# Reshaping a nanobody against the bacterial toxin CcdB

The surface of CcdB that this nanobody covers is a patch of β-strands, bordered by a polar loop near the N-terminus and a short stretch of helix.

The target sequence is: MSQFTLYKNKDKSSAKTYPYFVNVQSDLLDNLNTRLVIPLTPIDLLDKKAPSHLCPTIHIDEGDFVMLTQQMTSVPVKILTDPVNELSTFRNEIIAAIDFLVTGI

The starting nanobody is: QVQLVESGGGSVQAGGSLRLSCAASGKTSTIYTMGWFRQAPGKEREGVAALEVGSGTTYYADSVKGRFTVSLDNAKNTVYLQMNSLKPEDTALYYCAATQFGGFLALLEEIYDYWGQGTQVTVSA

Structure prediction before any mutation:
Amino acid sequence: MSQFTLYKNKDKSSAKTYPYFVNVQSDLLDNLNTRLVIPLTPIDLLDKKAPSHLCPTIHIDEGDFVMLTQQMTSVPVKILTDPVNELSTFRNEIIAAIDFLVTGI
Amino acid sequence: QVQLVESGGGSVQAGGSLRLSCAASGKTSTIYTMGWFRQAPGKEREGVAALEVGSGTTYYADSVKGRFTVSLDNAKNTVYLQMNSLKPEDTALYYCAATQFGGFLALLEEIYDYWGQGTQVTVSA
């Protein structure tokens, strides 16, 4: 449940498009019962229009994905049950994408 | 506290149509998403369709895309599921549900806190 943990999407209706999502919420806010998450989509599914700074590419053992930062959403912490990886090595790219979403720089 | 009441279930032959309704009452300002779920005998409950009340964004299971349409009447706090081109595989108990969450997990039943009693839909060959 720590920051940058990657989870498998259990929602069968969306899992083909968004097979994984990442918790981006700071561990300093672990008392909250919700987490901010960002979905990952396979590179193969994109129509080639995602902005690179807003939507960083994530290459991991599970495949090649794009993080769709603009689709960030809140979820209840109880659904964070299938951790499959950690994206700490992409911290700088993830934080920069969130900063760009919020500030435009 | 949110109360959800479904109606519109029934029996229909394959290829037919039904329209389900779900009226929400109580503290409805806390609802971000309303969803439709179904459970066939011997199967796990599955997400069918959902709608985000504010944005109007809709979500559909692959098995119903192009056949089912979810819509909202804000004045009545009522969400509808229009089911066209019905198949025997659509036979199930259909539930309305509501959540304060949404987005790409809108058809995940575990995010839903409020549930209706269900309405039966039976599609004969």

Residues are numbered sequentially along each chain, without an antibody numbering scheme. All structures and binding effects here are model predictions, and experiments might show otherwise.

The starting contacts come from the nanobody's CDR3 loop. Its Phe101 lies on target Thr34, Ser74, Val75 and Pro76, and its Phe104 on target Tyr18, Phe21, Val37, Pro39 and Thr73. Each design mutates the template, the best nanobody so far, and is compared with it.

## Arginine in place of Tyr32

The first design puts arginine in place of Tyr32, a CDR1 residue with no steady target contact. The variant is predicted to bind more strongly and becomes the template. Arg32 just grazes target Thr73, so its long, polar side chain may help by reaching a partner that tyrosine misses.

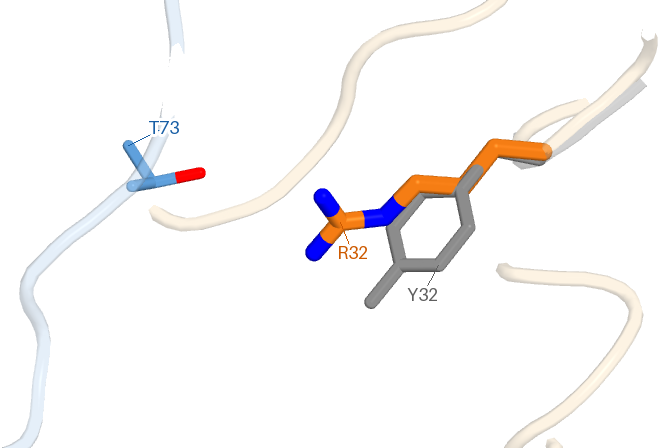
Arginine (orange, new) in place of Tyr32 (gray, old), with target Thr73 (blue). These views use one predicted model apiece and draw its polar contacts as dashes; some don't hold up in repeat predictions, and the text doesn't count them.

## Valine in place of Leu108, tyrosine in place of Ile111

Both mutations fall in CDR3, where Leu108 rests on target Lys10, Asp11 and Ile79, and Ile111 on target Pro76 and Ile79. With them, predicted binding weakens sharply, and the template stays. The model cannot place this nanobody with confidence. Valine may be too short or tyrosine too bulky, but their effects cannot be separated.

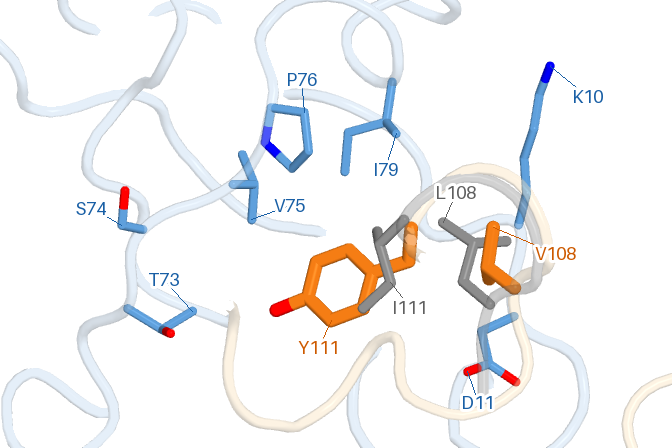
Valine at 108 and tyrosine at 111, with target Lys10, Asp11, Pro76 and Ile79.

## Tyrosine in place of Glu110, phenylalanine in place of Asp113

Two CDR3 acids become aromatic. Both lightly touch target Lys78, and Glu110 also brushes target Ile79. The substitutions greatly reduce predicted affinity and are discarded. No reliable complex emerges. Losing negative charge beside the lysine is a plausible cause, as is the added bulk.

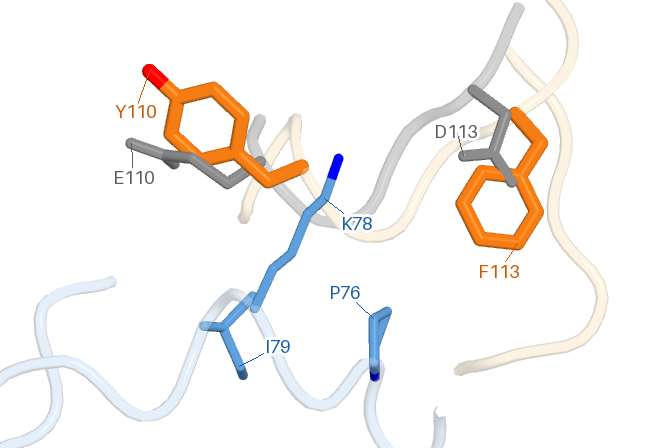
Tyrosine at 110 and phenylalanine at 113, with target Pro76, Lys78 and Ile79.

## Aspartate in place of Leu105

Leu105, in CDR3, sits against target Phe21. With aspartate there, the nanobody is predicted to be much looser, so leucine stays. No convincing binding arrangement is found. A carboxylate is costly to strip of water, and the nonpolar surroundings probably offer it little in return.

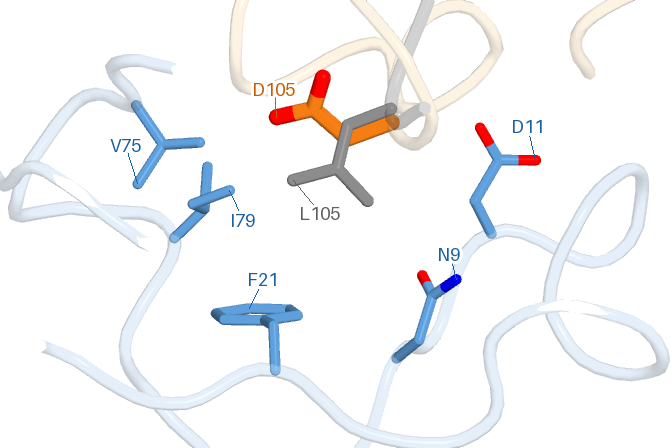
Aspartate at 105, with target Asp11, Phe21, Val75 and Ile79.

## Glutamine in place of Leu105, lysine in place of Leu107

This design removes the leucine on target Phe21 along with CDR3 Leu107, which lies on target Ser13 and makes a backbone hydrogen bond to target Asp11. The pair severely weakens computed binding and is dropped. The nanobody's position becomes uncertain. That fits a dislike of polar groups at 105, though the lysine could also be responsible.

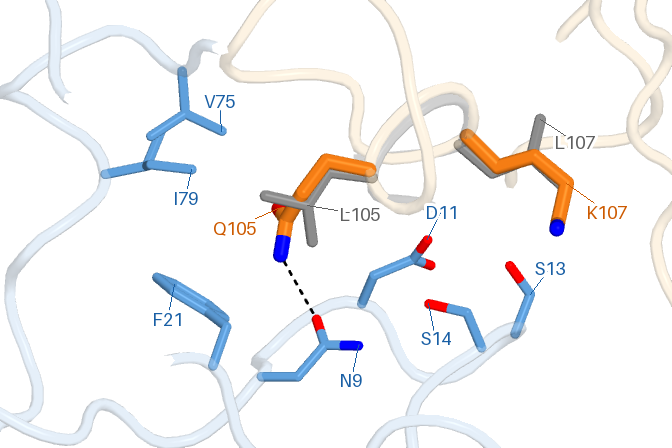
Glutamine at 105 and lysine at 107, with target Asp11, Ser13 and Phe21.

## Alanine in place of Leu105, asparagine in place of Leu108

Here Leu105 on target Phe21 and Leu108 on target Lys10, Asp11 and Ile79 both give way to smaller residues. The model expects diminished binding, and the template is unchanged.

Ala105 only skims target Val75, while Asn108 retains just target Asp11, through packing and a backbone hydrogen bond. Nanobody Gly47 gains a backbone bond to target Ser13, but Phe104 and Leu107 lose theirs to target Ser14 and Asp11, and Ile111 leaves target Ile79. Reduced hydrophobic packing probably outweighs the gains.

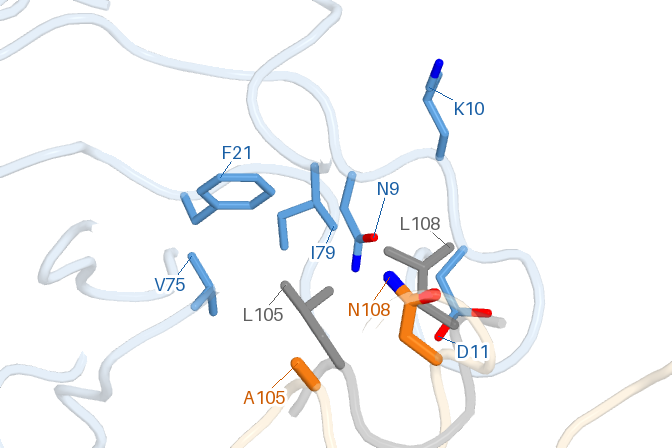
Alanine at 105 and asparagine at 108, with target Lys10, Asp11, Phe21 and Val75.

## Serine in place of Thr30, tryptophan in place of Leu108

Thr30, in CDR1, has no steady contact, whereas Leu108 spans target Lys10, Asp11 and Ile79. This variant is predicted to bind more strongly and takes over as the template.

Ser30 stays clear of the target, and Trp108 covers the same three residues as leucine. Nanobody Gly102 gains a backbone hydrogen bond to target Thr73, while Phe104 and Leu107 lose their backbone bonds and Leu105 comes off target Phe21. The broad indole may suit the isoleucine and the lysine's aliphatic stem, although serine could share the credit.

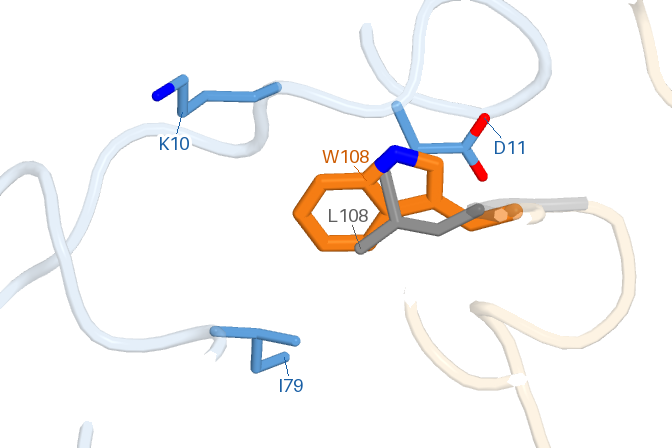
Tryptophan in place of Leu108, with target Lys10, Asp11 and Ile79.

## Proline in place of Gly103

Gly103 lies between the two CDR3 phenylalanines, in glancing contact with target Thr73. With proline there, the interaction should weaken greatly, so the mutation is not kept. The model settles on no dependable complex. Proline restricts the backbone and removes its amide hydrogen, which may prevent the turn that glycine allows.

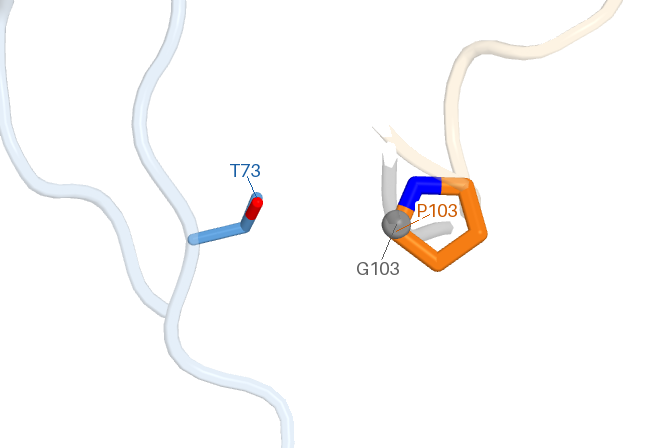
Proline in place of Gly103, with target Thr73.

## Serine in place of Gly103

The same glycine beside target Thr73 now receives a small polar side chain. This substitution greatly reduces predicted affinity, and glycine stays.

Ser103 packs against target Thr73, Phe104 and Leu107 regain their backbone bonds, and Leu105 meets target Val75. Only Gly102's bond to target Thr73 is lost, so the contacts explain the drop poorly. The loop may need a backbone conformation that only glycine adopts easily.

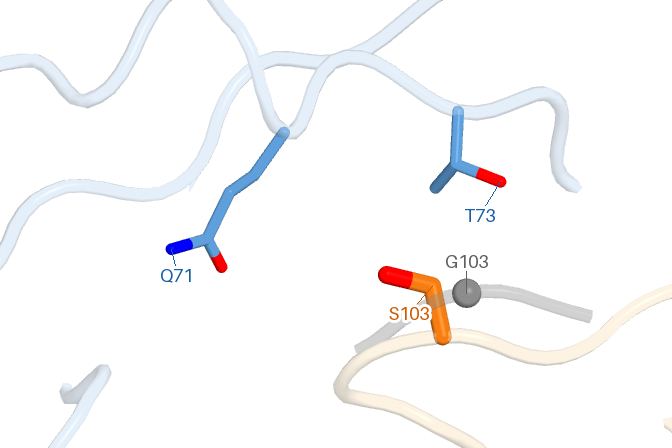
Serine in place of Gly103, with target Gln71 and Thr73.

## Proline in place of Arg32, leucine in place of Phe101

Arg32 lightly touches target Thr73, and Phe101 covers target Thr34, Ser74, Val75 and Pro76. With proline and leucine in their places, the nanobody is predicted to be far looser, and the template stands. Its placement is unresolved. Leucine lacks the ring's flat face and proline may distort CDR1; either could be the cause.

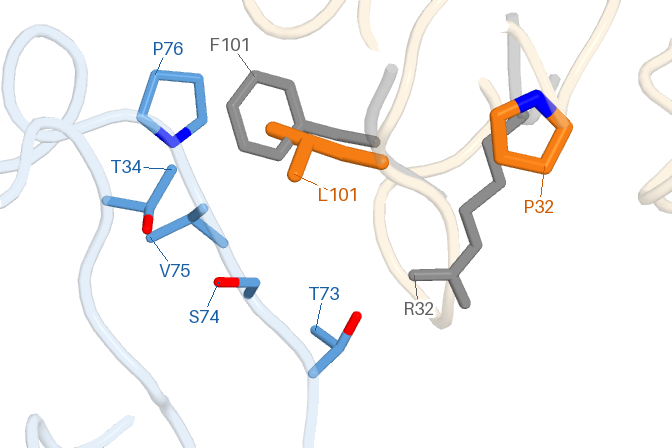
Proline at 32 and leucine at 101, with target Thr34, Thr73, Val75 and Pro76.

## Isoleucine in place of Gly54, serine in place of Glu109

Neither Gly54 in CDR2 nor Glu109 in CDR3 touches the target steadily. Together the mutations strengthen computed binding, and this design becomes the template. Neither new residue makes steady contact either, so the interface offers no explanation. An indirect effect on loop shape or charge is possible.

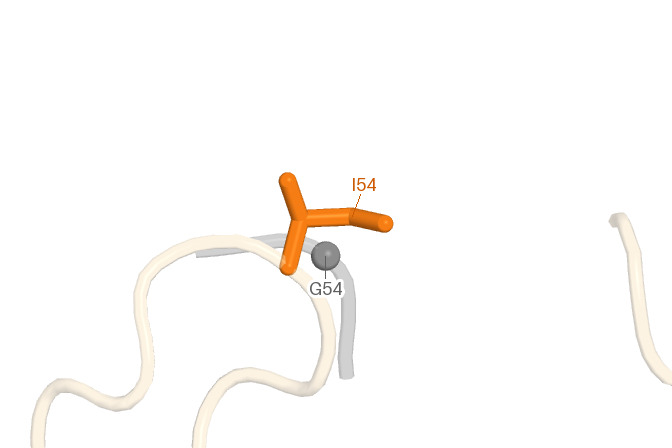
Isoleucine in place of Gly54, with no target residue near enough to draw.

## Histidine in place of Trp108, methionine in place of Ile111

Trp108 lies across target Lys10, Asp11 and Ile79, and Ile111 rests on target Pro76. Given these two mutations, the model expects much poorer binding, and neither is kept.

His108 holds target Asp11 and Ile79 but loses Lys10. Met111 spreads over target Val75, Pro76 and Ile79, and Leu105 returns to target Phe21. The smaller, more polar ring or the floppier methionine may cost more than those new contacts supply.

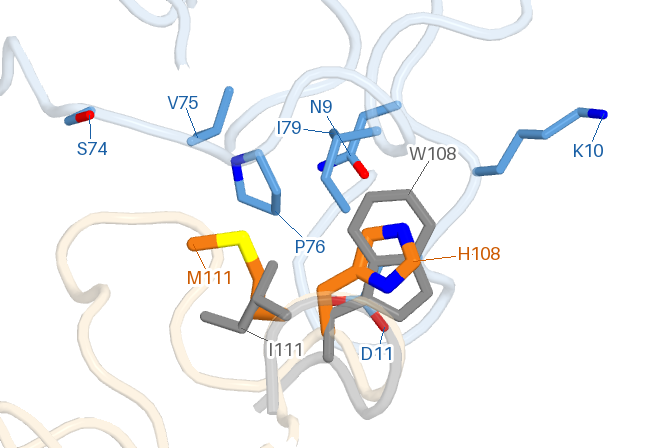
Histidine at 108 and methionine at 111, with target Lys10, Asp11, Pro76 and Ile79.

## Leucine in place of Phe101, aspartate in place of Gly103

This design changes both the ring on target Thr34 and Ser74 to Pro76 and the glycine next to target Thr73. The variant is predicted to bind far less strongly and is set aside. It yields no trustworthy complex. Serine and proline at 103 suggest that losing glycine could suffice, whatever leucine adds.

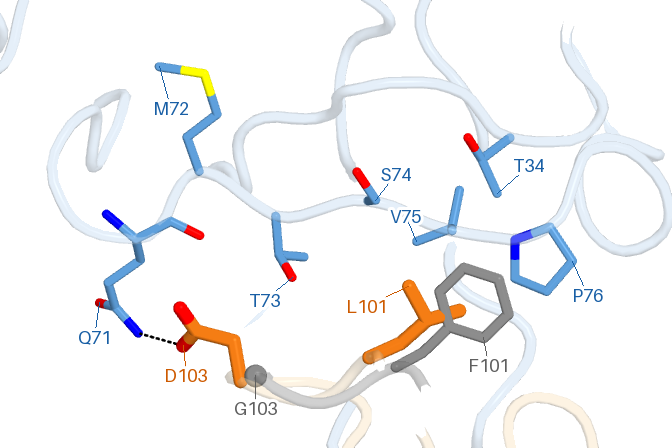
Leucine at 101 and aspartate at 103, with target Thr34, Thr73, Val75 and Pro76.

## Tryptophan in place of Ile111

Ile111 packs against target Pro76. When tryptophan takes its place, binding should weaken drastically, so isoleucine remains. The model finds no secure way to seat the nanobody. The indole probably overfills a site suited to a compact, branched side chain, consistent with the tyrosine and methionine designs.

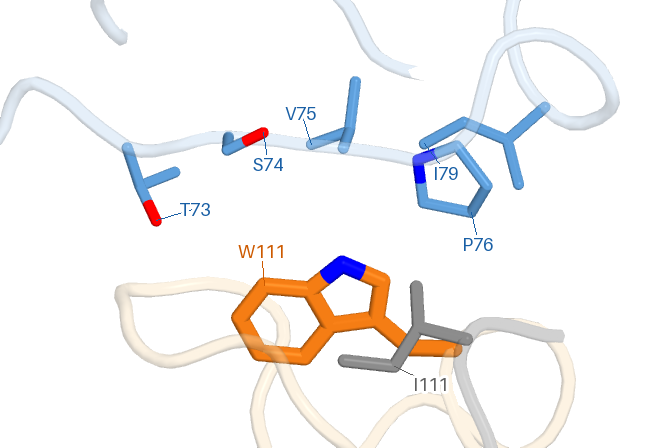
Tryptophan in place of Ile111, with target Val75, Pro76 and Ile79.

## Leucine in place of Phe101, asparagine in place of Gly102

Phe101 covers target Thr34 and Ser74 to Pro76, while its CDR3 neighbour Gly102 makes slight contact with target Thr73. The substitutions greatly reduce predicted affinity, and the template holds.

Leu101 reaches only target Pro76. Asn102 makes a backbone hydrogen bond to target Thr73, and Glu110 gains a salt bridge and a backbone bond to target Lys78. These polar gains apparently cannot replace the ring's packing, though asparagine may carry its own penalty.

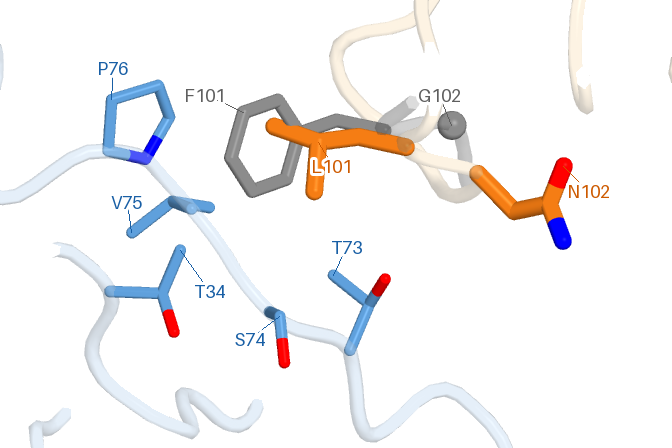
Leucine at 101 and asparagine at 102, with target Thr34, Thr73, Val75 and Pro76.

## Tyrosine in place of Trp108, glutamate in place of Asp113

Trp108 packs on target Lys10, Asp11 and Ile79, while Asp113 has no steady contact in this template. With tyrosine and glutamate, the nanobody is predicted to be tighter and becomes the new template.

Tyr108 keeps all three partners, Glu113 makes no steady contact, and Ile111 regains target Ile79. The narrower ring may leave Ile111 more room, but a contribution from glutamate cannot be excluded.

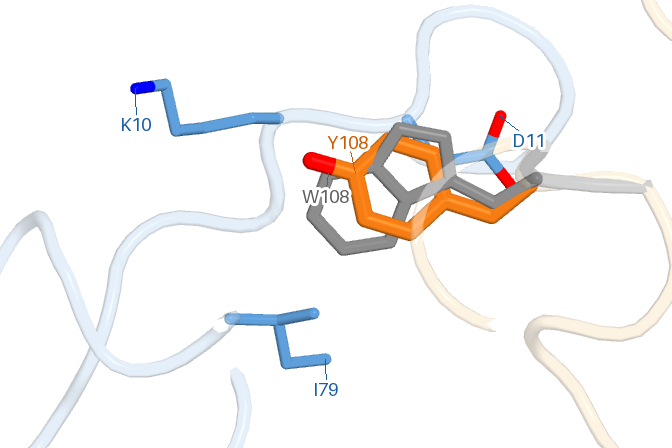
Tyrosine in place of Trp108, with target Lys10, Asp11 and Ile79.

## What CcdB wants from a binder

That last design is the best overall, with far stronger predicted binding than the start and a confidently modelled interface. It carries Ser30, Arg32, Ile54, Tyr108, Ser109 and Glu113.

Its sequence is: QVQLVESGGGSVQAGGSLRLSCAASGKTSSIRTMGWFRQAPGKEREGVAALEVISGTTYYADSVKGRFTVSLDNAKNTVYLQMNSLKPEDTALYYCAATQFGGFLALYSEIYEYWGQGTQVTVSA

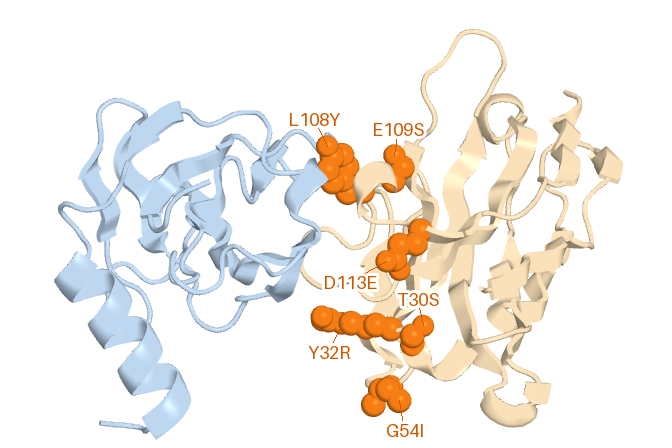
The final complex, with the target pale blue, the nanobody pale orange and the changed side chains as orange spheres.

The predictions favor aromatic and hydrophobic packing from CDR3. Nanobody Phe101 covers target Thr34 and Ser74 to Pro76, and every design with leucine there fares badly, though none tests it alone. Phe104, never mutated, remains on target Tyr18, Phe21, Val37, Pro39 and Thr73. Position 108 appears to suit a large aromatic across target Lys10, Asp11 and Ile79, and position 111 a compact isoleucine on target Pro76 and Ile79. At the margins, Leu107 rests on target Ser13, and Arg32 now hydrogen-bonds to target Thr73.

The predictions also favor keeping glycine at 103 and leucine at 105, although that leucine makes no steady contact in the final complex. They argue against aspartate at 105, bulky rings at 111, and replacing both acids at 110 and 113 with aromatics. Extra contacts alone are a poor guide here, since several designs gain them and still lose predicted affinity.